# Tuning a minibinder's interface with FlgN

The starting design was a 65-residue minibinder that set its strands and loops against a mostly helical surface of the bacterial flagellar protein FlgN. All structures and binding outcomes here are predictions, with no laboratory measurements behind them.

Target sequence: MNILVEVSLGELVDKISILRLKMIHIKDPSKVKAATKEENILYGSLKALNLENIEDHLEKLQKINAKLWKIEDDIRLKEKAKAFDDEFIKLARSVYVVNDERFKAKDSVNQAFGSNIVEVKSYEDYS

Starting design: MAKFYKNMTLTEAKKLAEEIAKKKGLKLKPENIEISNGRVLAPLYSEEDPDEVLLQIIVDLVEEQ

Co-folded model of the target and the binder:
């Protein structure tokens, strides 16, 4: 059973980028097959909107989410080795910095294309 | 696993998938190549398990031939 939900355009692009990273990094064929099916459906929806320069936004979000994927992998290696050193602290702090980049990239999509769902909100700069 | 490519014609995308299959010792089944959303999805199968896709080649196409 499928349901239809309204999401911001930035959330759609972000979800597609994350699905692509799952497809790139996951080795389990059944999980990759499921992620590929979902990504193809969502990407088809995005392509149907015929948005100029949307691929540049998707690439930017994919690069940001790839940073988070790498950071989370490195944190897991540190956790496994119980190596809670200065590098571990640097990795943990970088999660906040990169998530701020991700939020700004999603917001940039919403602003560029006038997302119908998102209310305009004042933002505060944490960096 | 999947690998993403862009800016190729359909002919170039099929050649890329064949080259990668040969290099990695995987099997390309031409009948299972999917074209959708301006893309080629070319599954590369395990020689040990013919129903198992080990690598998905995905190529954003330019210009129809």
């Amino acid at each position: 059973m499928n349901i239809l939900v309204e999401v911001s355009l930035g959330e759609l692009v972000d979800k597609i980028s994350i699905l692509r990273l799952k497809m790139i990094h996951i080795k389990d064929p059944s999980k990759v097959k499921a992620a590929t099916k979902e990504e193809n459906i969502l990407y088809g929806s995005l392509k149907a909107l015929n948005l100029e320069n949307i691929e540049d936004h998707l690439e930017k979000l994919q690069k940001i989410n790839a940073k988070l994927w790498k950071i989370e992998d490195d944190i897991r290696l540190k956790e496994k080795a119980k190596a809670f050193d200065d590098e571990f602290i640097k990795l943990a702090r970088s999660v906040y910095v990169v998530n701020d980049e991700r939020f700004k990239a999603k917001d940039s999509v919403n602003q560029a294309f006038g997302s119908n769902i998102v209310e305009v909100k004042s933002y505060e700069d944490y960096s | 696993m999947a690998k993403f490519y862009k800016n190729m014609t359909l002919t170039e995308a099929k050649k890329l998938a064949e080259e990668i299959a040969k290099k990695k010792g995987l099997k390309l089944k031409p009948e299972n190549i999917e074209i959708s959303n301006g893309r080629v999805l070319a599954p590369l199968y395990s020689e040990e398990d013919p129903d198992e896709v080990l690598l998905q080649i995905i190529v954003d196409l330019v210009e129809e031939q």

At the binder's N-terminus, M1 and A2 made backbone hydrogen bonds to target I26 and M23, respectively. Binder F4 rested on target R20, M23 and I24, and binder K6 formed a salt bridge with target E59. The binder's S36, N37 and R39 all hydrogen-bonded to target N40, while its E52 leaned on target P29.

Each mutant was built from, and compared with, the working design: the best binder so far.

## The polar center and the first strand

With R39L/E52P, predicted binding deteriorated sharply versus the working design. Binder R39, on strand 3, had formed a salt bridge with target E39, hydrogen-bonded to N40 and lain against Y43. Leucine lacks those polar groups, and proline may have constrained the loop facing target P29. The mutant could not be placed reliably, so either change could have been responsible.

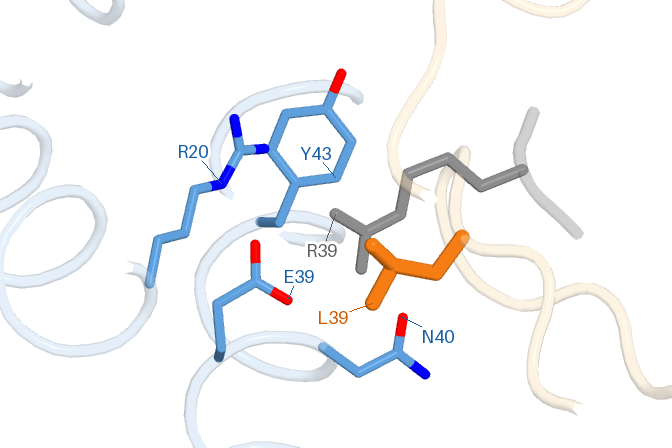
R39L overlaid on the earlier pose, with the old side chain gray, the new one orange and target R20, E39, N40 and Y43 blue. Here and below, any dashes link polar atoms that lie close in one sampled model; some don't hold up in repeat predictions, and the text doesn't count them.

For R39N alone, the computed consequence was a large loss in complex formation. No dependable binding mode emerged. Asparagine can hydrogen-bond but is short and neutral, which suggested that arginine's reach and charge were worth the cost of sitting near the target's positive R20.

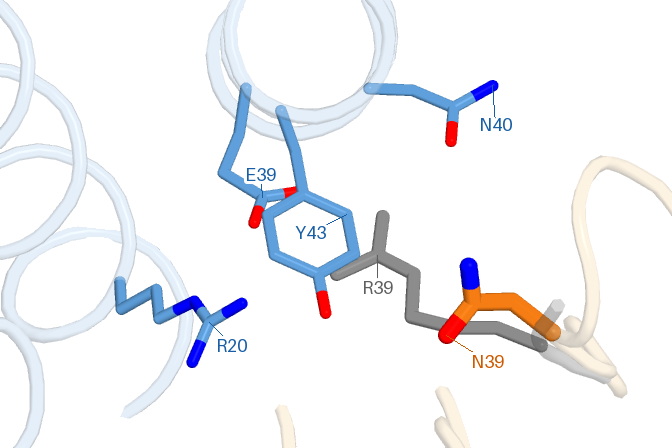
R39N overlaid on the earlier pose, beside target R20, E39, N40 and Y43.

With A2W/N37I, expected binding went far down. Binder A2 had nestled against target M23, where tryptophan may not fit. The binder's loop residue N37 had hydrogen-bonded to both the backbone and side chain of target N40, which an isoleucine side chain cannot do. Both explanations remained inferences, as the mutant's placement was uncertain.

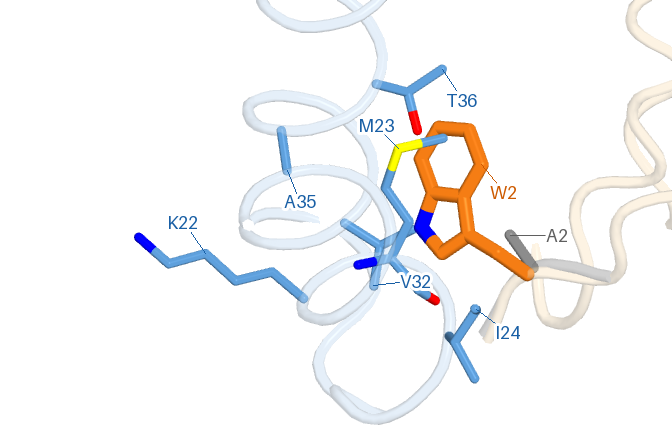
A2W superimposed on the earlier pose, near target M23, I24, V32 and T36.

E34L/N37D made predicted binding much poorer than the working design's. Binder E34, on strand 2, had only grazed target N40. Aspartate kept the shape of binder N37 but traded its hydrogen-bond donor for a negative charge. That was a plausible cause, though the mutations were not separated and gave no trustworthy complex.

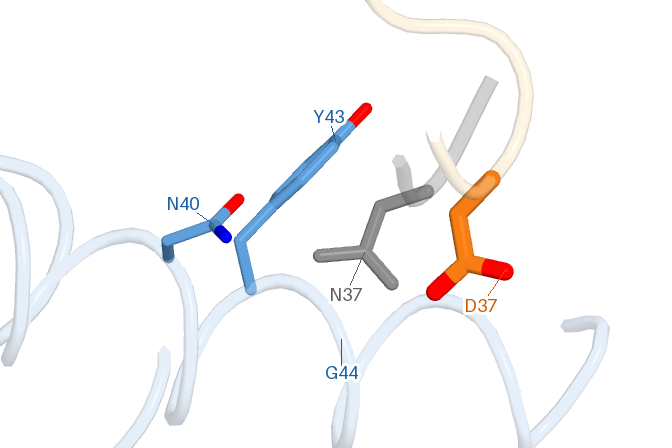
N37D overlaid on the earlier pose, with target N40, Y43 and G44.

F4R/R39M brought a heavy loss in modelled complex formation. The binder's orientation became unclear. In the earlier arrangement, arginine would have replaced the well-packed F4 ring with a positive charge near target R20, while methionine could not have maintained the salt bridge to target E39.

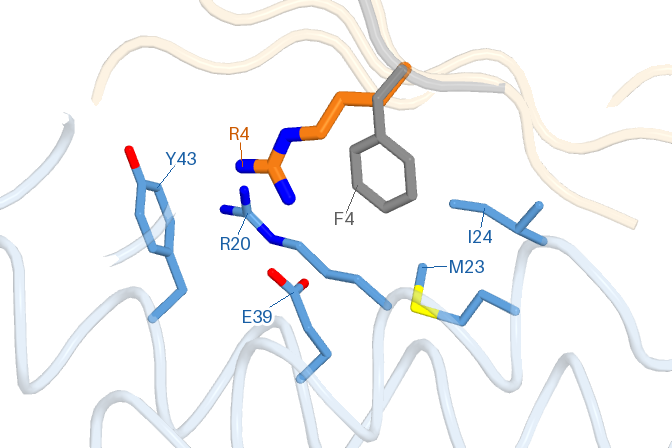
F4R superimposed on the earlier pose, near target R20, M23 and I24.

Binding was predicted to fall steeply with R39T/D60M. Binder D60, on strand 4, had only brushed target Y43, whereas R39 had been closely engaged. No convincing complex formed, and the earlier R39N result suggested that losing arginine could be explanation enough.

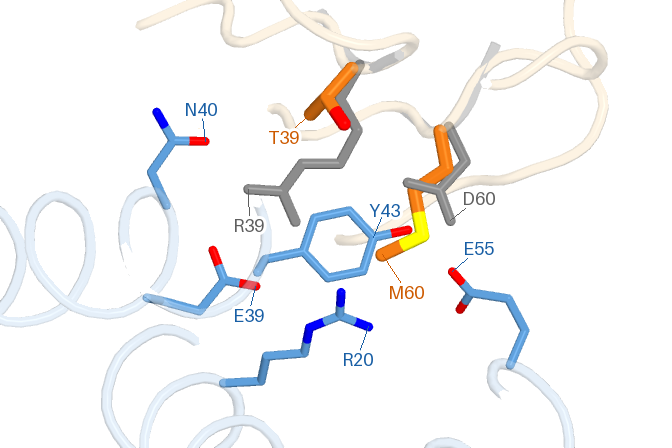
R39T/D60M overlaid on the earlier pose, with target R20, E39, N40, Y43 and E55.

With K6R/V53H, computed binding deteriorated relative to the working design. The new arginine kept the salt bridge to target E59, added another to D56 and lay against E55. Histidine made no lasting contact where binder V53 had skimmed target P29. Elsewhere, the hydrogen bonds from binder M1 to target I26 and from binder S36 to target N40 disappeared, perhaps outweighing the local gains.

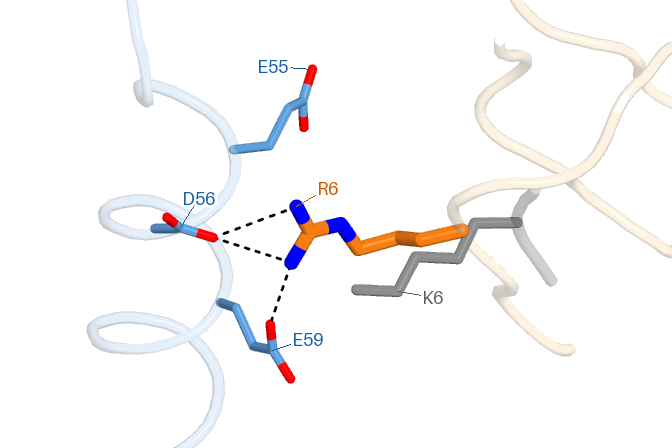
K6R beside target E55, D56 and E59.

The predicted effect of A2F on complex formation was a large loss. Alanine had fitted against target M23 while their backbones hydrogen-bonded, but the mutant found no well-defined seat. A bulky ring probably prevented that close approach, which would also fit the earlier tryptophan mutant.

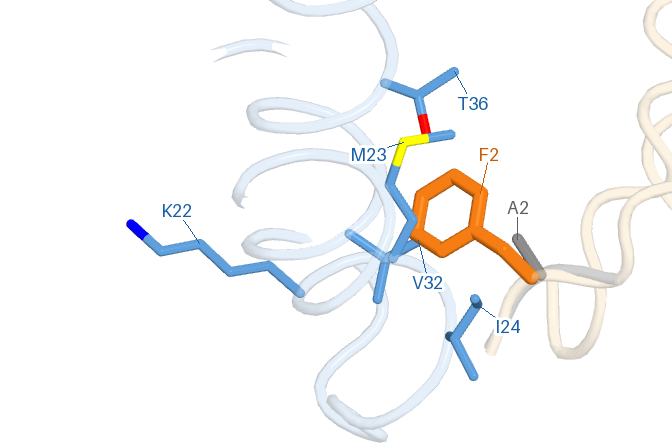
A2F superimposed on the earlier pose, near target M23, I24, V32 and T36.

## The surface around target P29, T36 and N40

With L41Y/E52Y, expected binding went down. On strand 3, binder L41 had scarcely reached target T36 and N40; tyrosine packed against the former and hydrogen-bonded to the latter. Binder Y52 preserved the contact with target P29, and binder N37 gained a backbone hydrogen bond to target K47. However, binder R39 lost its hydrogen bond to target N40, so the new contacts may have disturbed a more useful one.

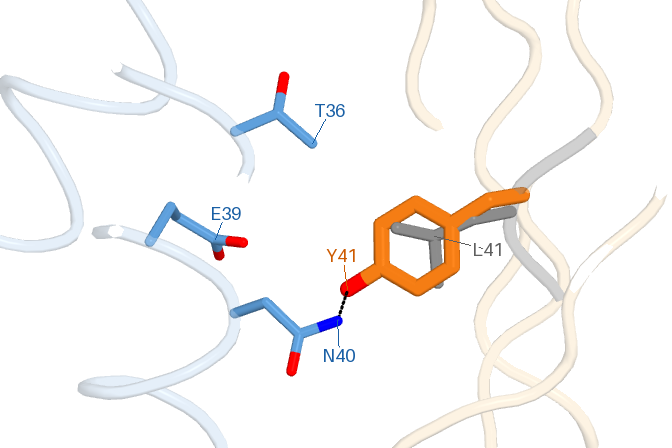
L41Y with target T36, E39 and N40.

L41E/V53I left predicted binding far weaker than the working design's. Isoleucine was a modest change at the fringe near target P29, while glutamate introduced a negative charge facing the helix that carries target E39. Repulsion or the cost of burying a charge was plausible, but the complex was too uncertain to tell.

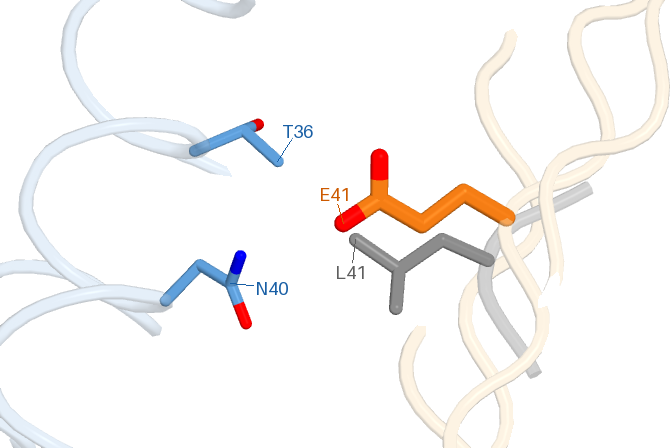
L41E beside target T36 and N40.

For L41Y alone, the modelled result was a large loss in complex formation. Replacing leucine's light contacts with tyrosine was enough to leave the binder without a reliable placement. The contacts did not explain why it had done less harm alongside E52Y. The starting sequence remained the working design.

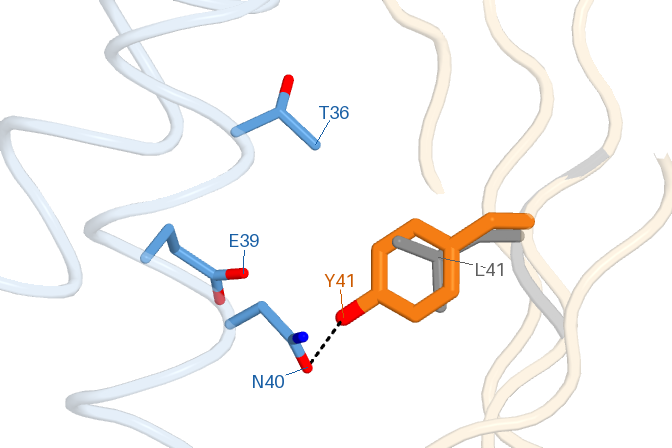
L41Y near target T36, E39 and N40.

## The flanks of the polar center and the N-terminus

With D60F, predicted binding went up. Where aspartate had hardly met target Y43, phenylalanine packed against it. An aromatic ring likely suited the tyrosine's broad surface better than a small charged group that prefers water. D60F entered the working design.

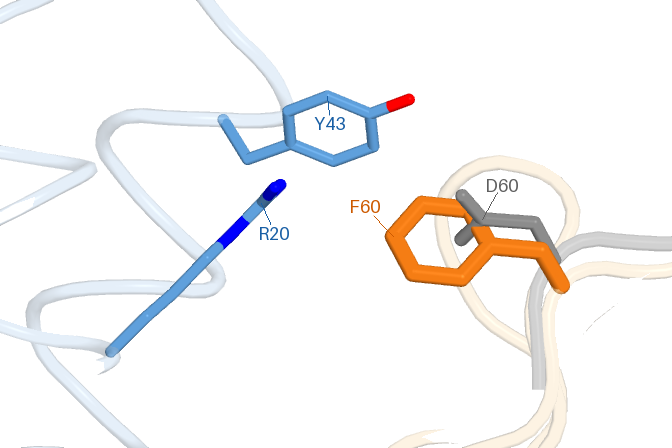
D60F with target R20 and Y43.

M1G/V53A improved computed binding over this new working design. Glycine gave up methionine's packing against target K27 but retained the backbone hydrogen bond to I26. Alanine, like valine, only grazed target P29. The contacts offered no clear reason for the gain, and both mutations were carried forward.

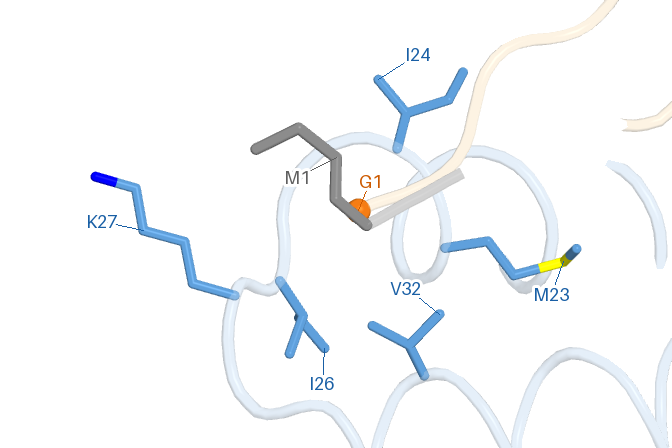
M1G near target M23, I26 and K27.

L41F/E52D yielded a predicted gain in complex formation. Binder L41 had by then been resting on target N40, and phenylalanine covered T36 as well. The shorter aspartate still met target P29. A ring lacking tyrosine's hydroxyl may have added packing without upsetting nearby hydrogen bonds, although neither mutation was tested alone. Both joined the working design.

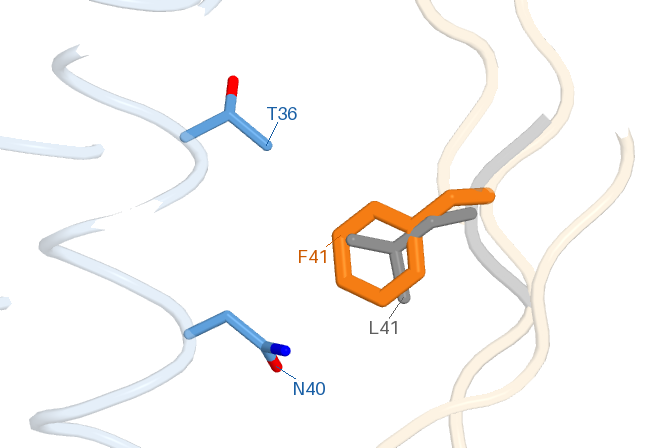
L41F beside target T36 and N40.

Expected binding dropped greatly with A2S/R39N. Serine put a polar group where alanine had touched target M23, and asparagine again removed the charge that paired with target E39. The mutant had no credible docking arrangement, echoing R39N alone and leaving serine's own effect unknown.

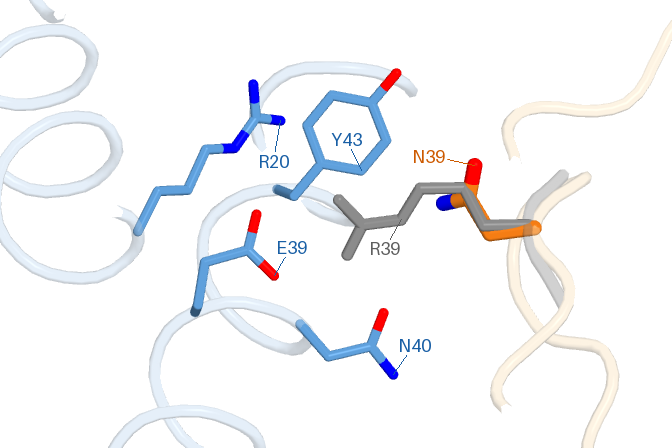
R39N overlaid on the earlier pose, with target R20, E39, N40 and Y43.

With G1W/F4T, modelled binding deteriorated severely versus the working design. Binder G1 had made backbone hydrogen bonds to target M23 and I26, which tryptophan may have hindered. Threonine was probably too small to span target R20, M23 and I24 as phenylalanine had. The complex was poorly defined, and neither mutation was kept.

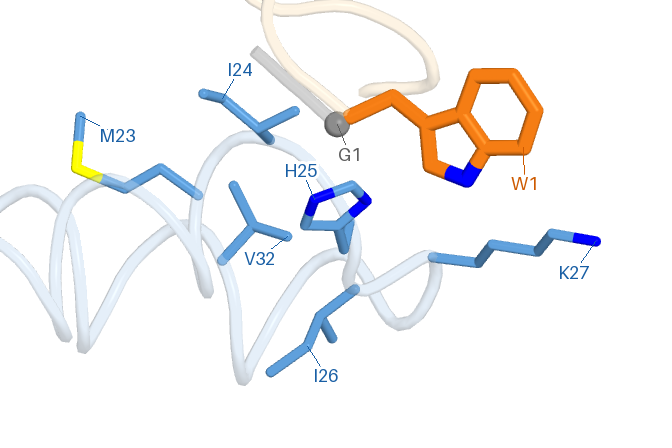
G1W superimposed on the earlier pose, near target M23, I26 and K27.

## The interface as a whole

The best design carried M1G/L41F/E52D/V53A/D60F. It was predicted to bind far better than the starting design, through a confidently modelled interface.

Final design: GAKFYKNMTLTEAKKLAEEIAKKKGLKLKPENIEISNGRVFAPLYSEEDPDDALLQIIVFLVEEQ

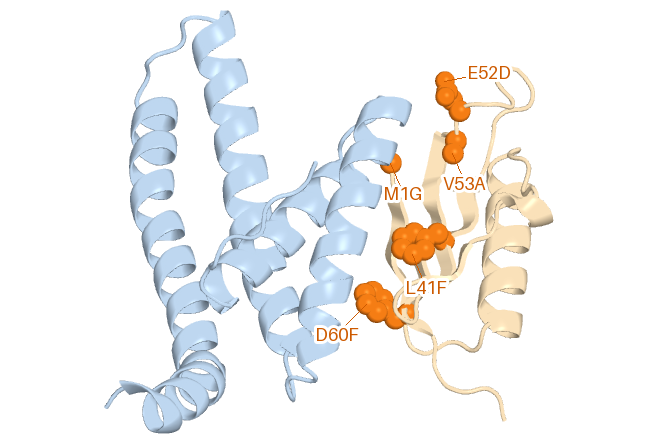
The final complex, with the target pale blue, the binder pale orange and side chains that differ from the start as orange spheres.

For this face of FlgN, the predictions favored a polar center flanked by aromatic packing. Binder S36, N37 and R39 supplied hydrogen bonds to target N40, with the long, positive R39 also reaching target E39. Around them, binder F4 covered target R20, M23 and I24, binder F41 met target T36 and N40, and binder F60 met target Y43. Only D60F was shown to help on its own.

Small residues were favored at binder positions 1 and 2, where the backbone hydrogen-bonded to the target, and aspartate at position 52 sufficed against target P29. The predictions argued against replacing binder R39, adding bulk at position 2 or placing tyrosine at 41. More tentatively, since the evidence came from paired mutations, they also discouraged glutamate at 41 and giving up the binder's F4 ring or N37 amide.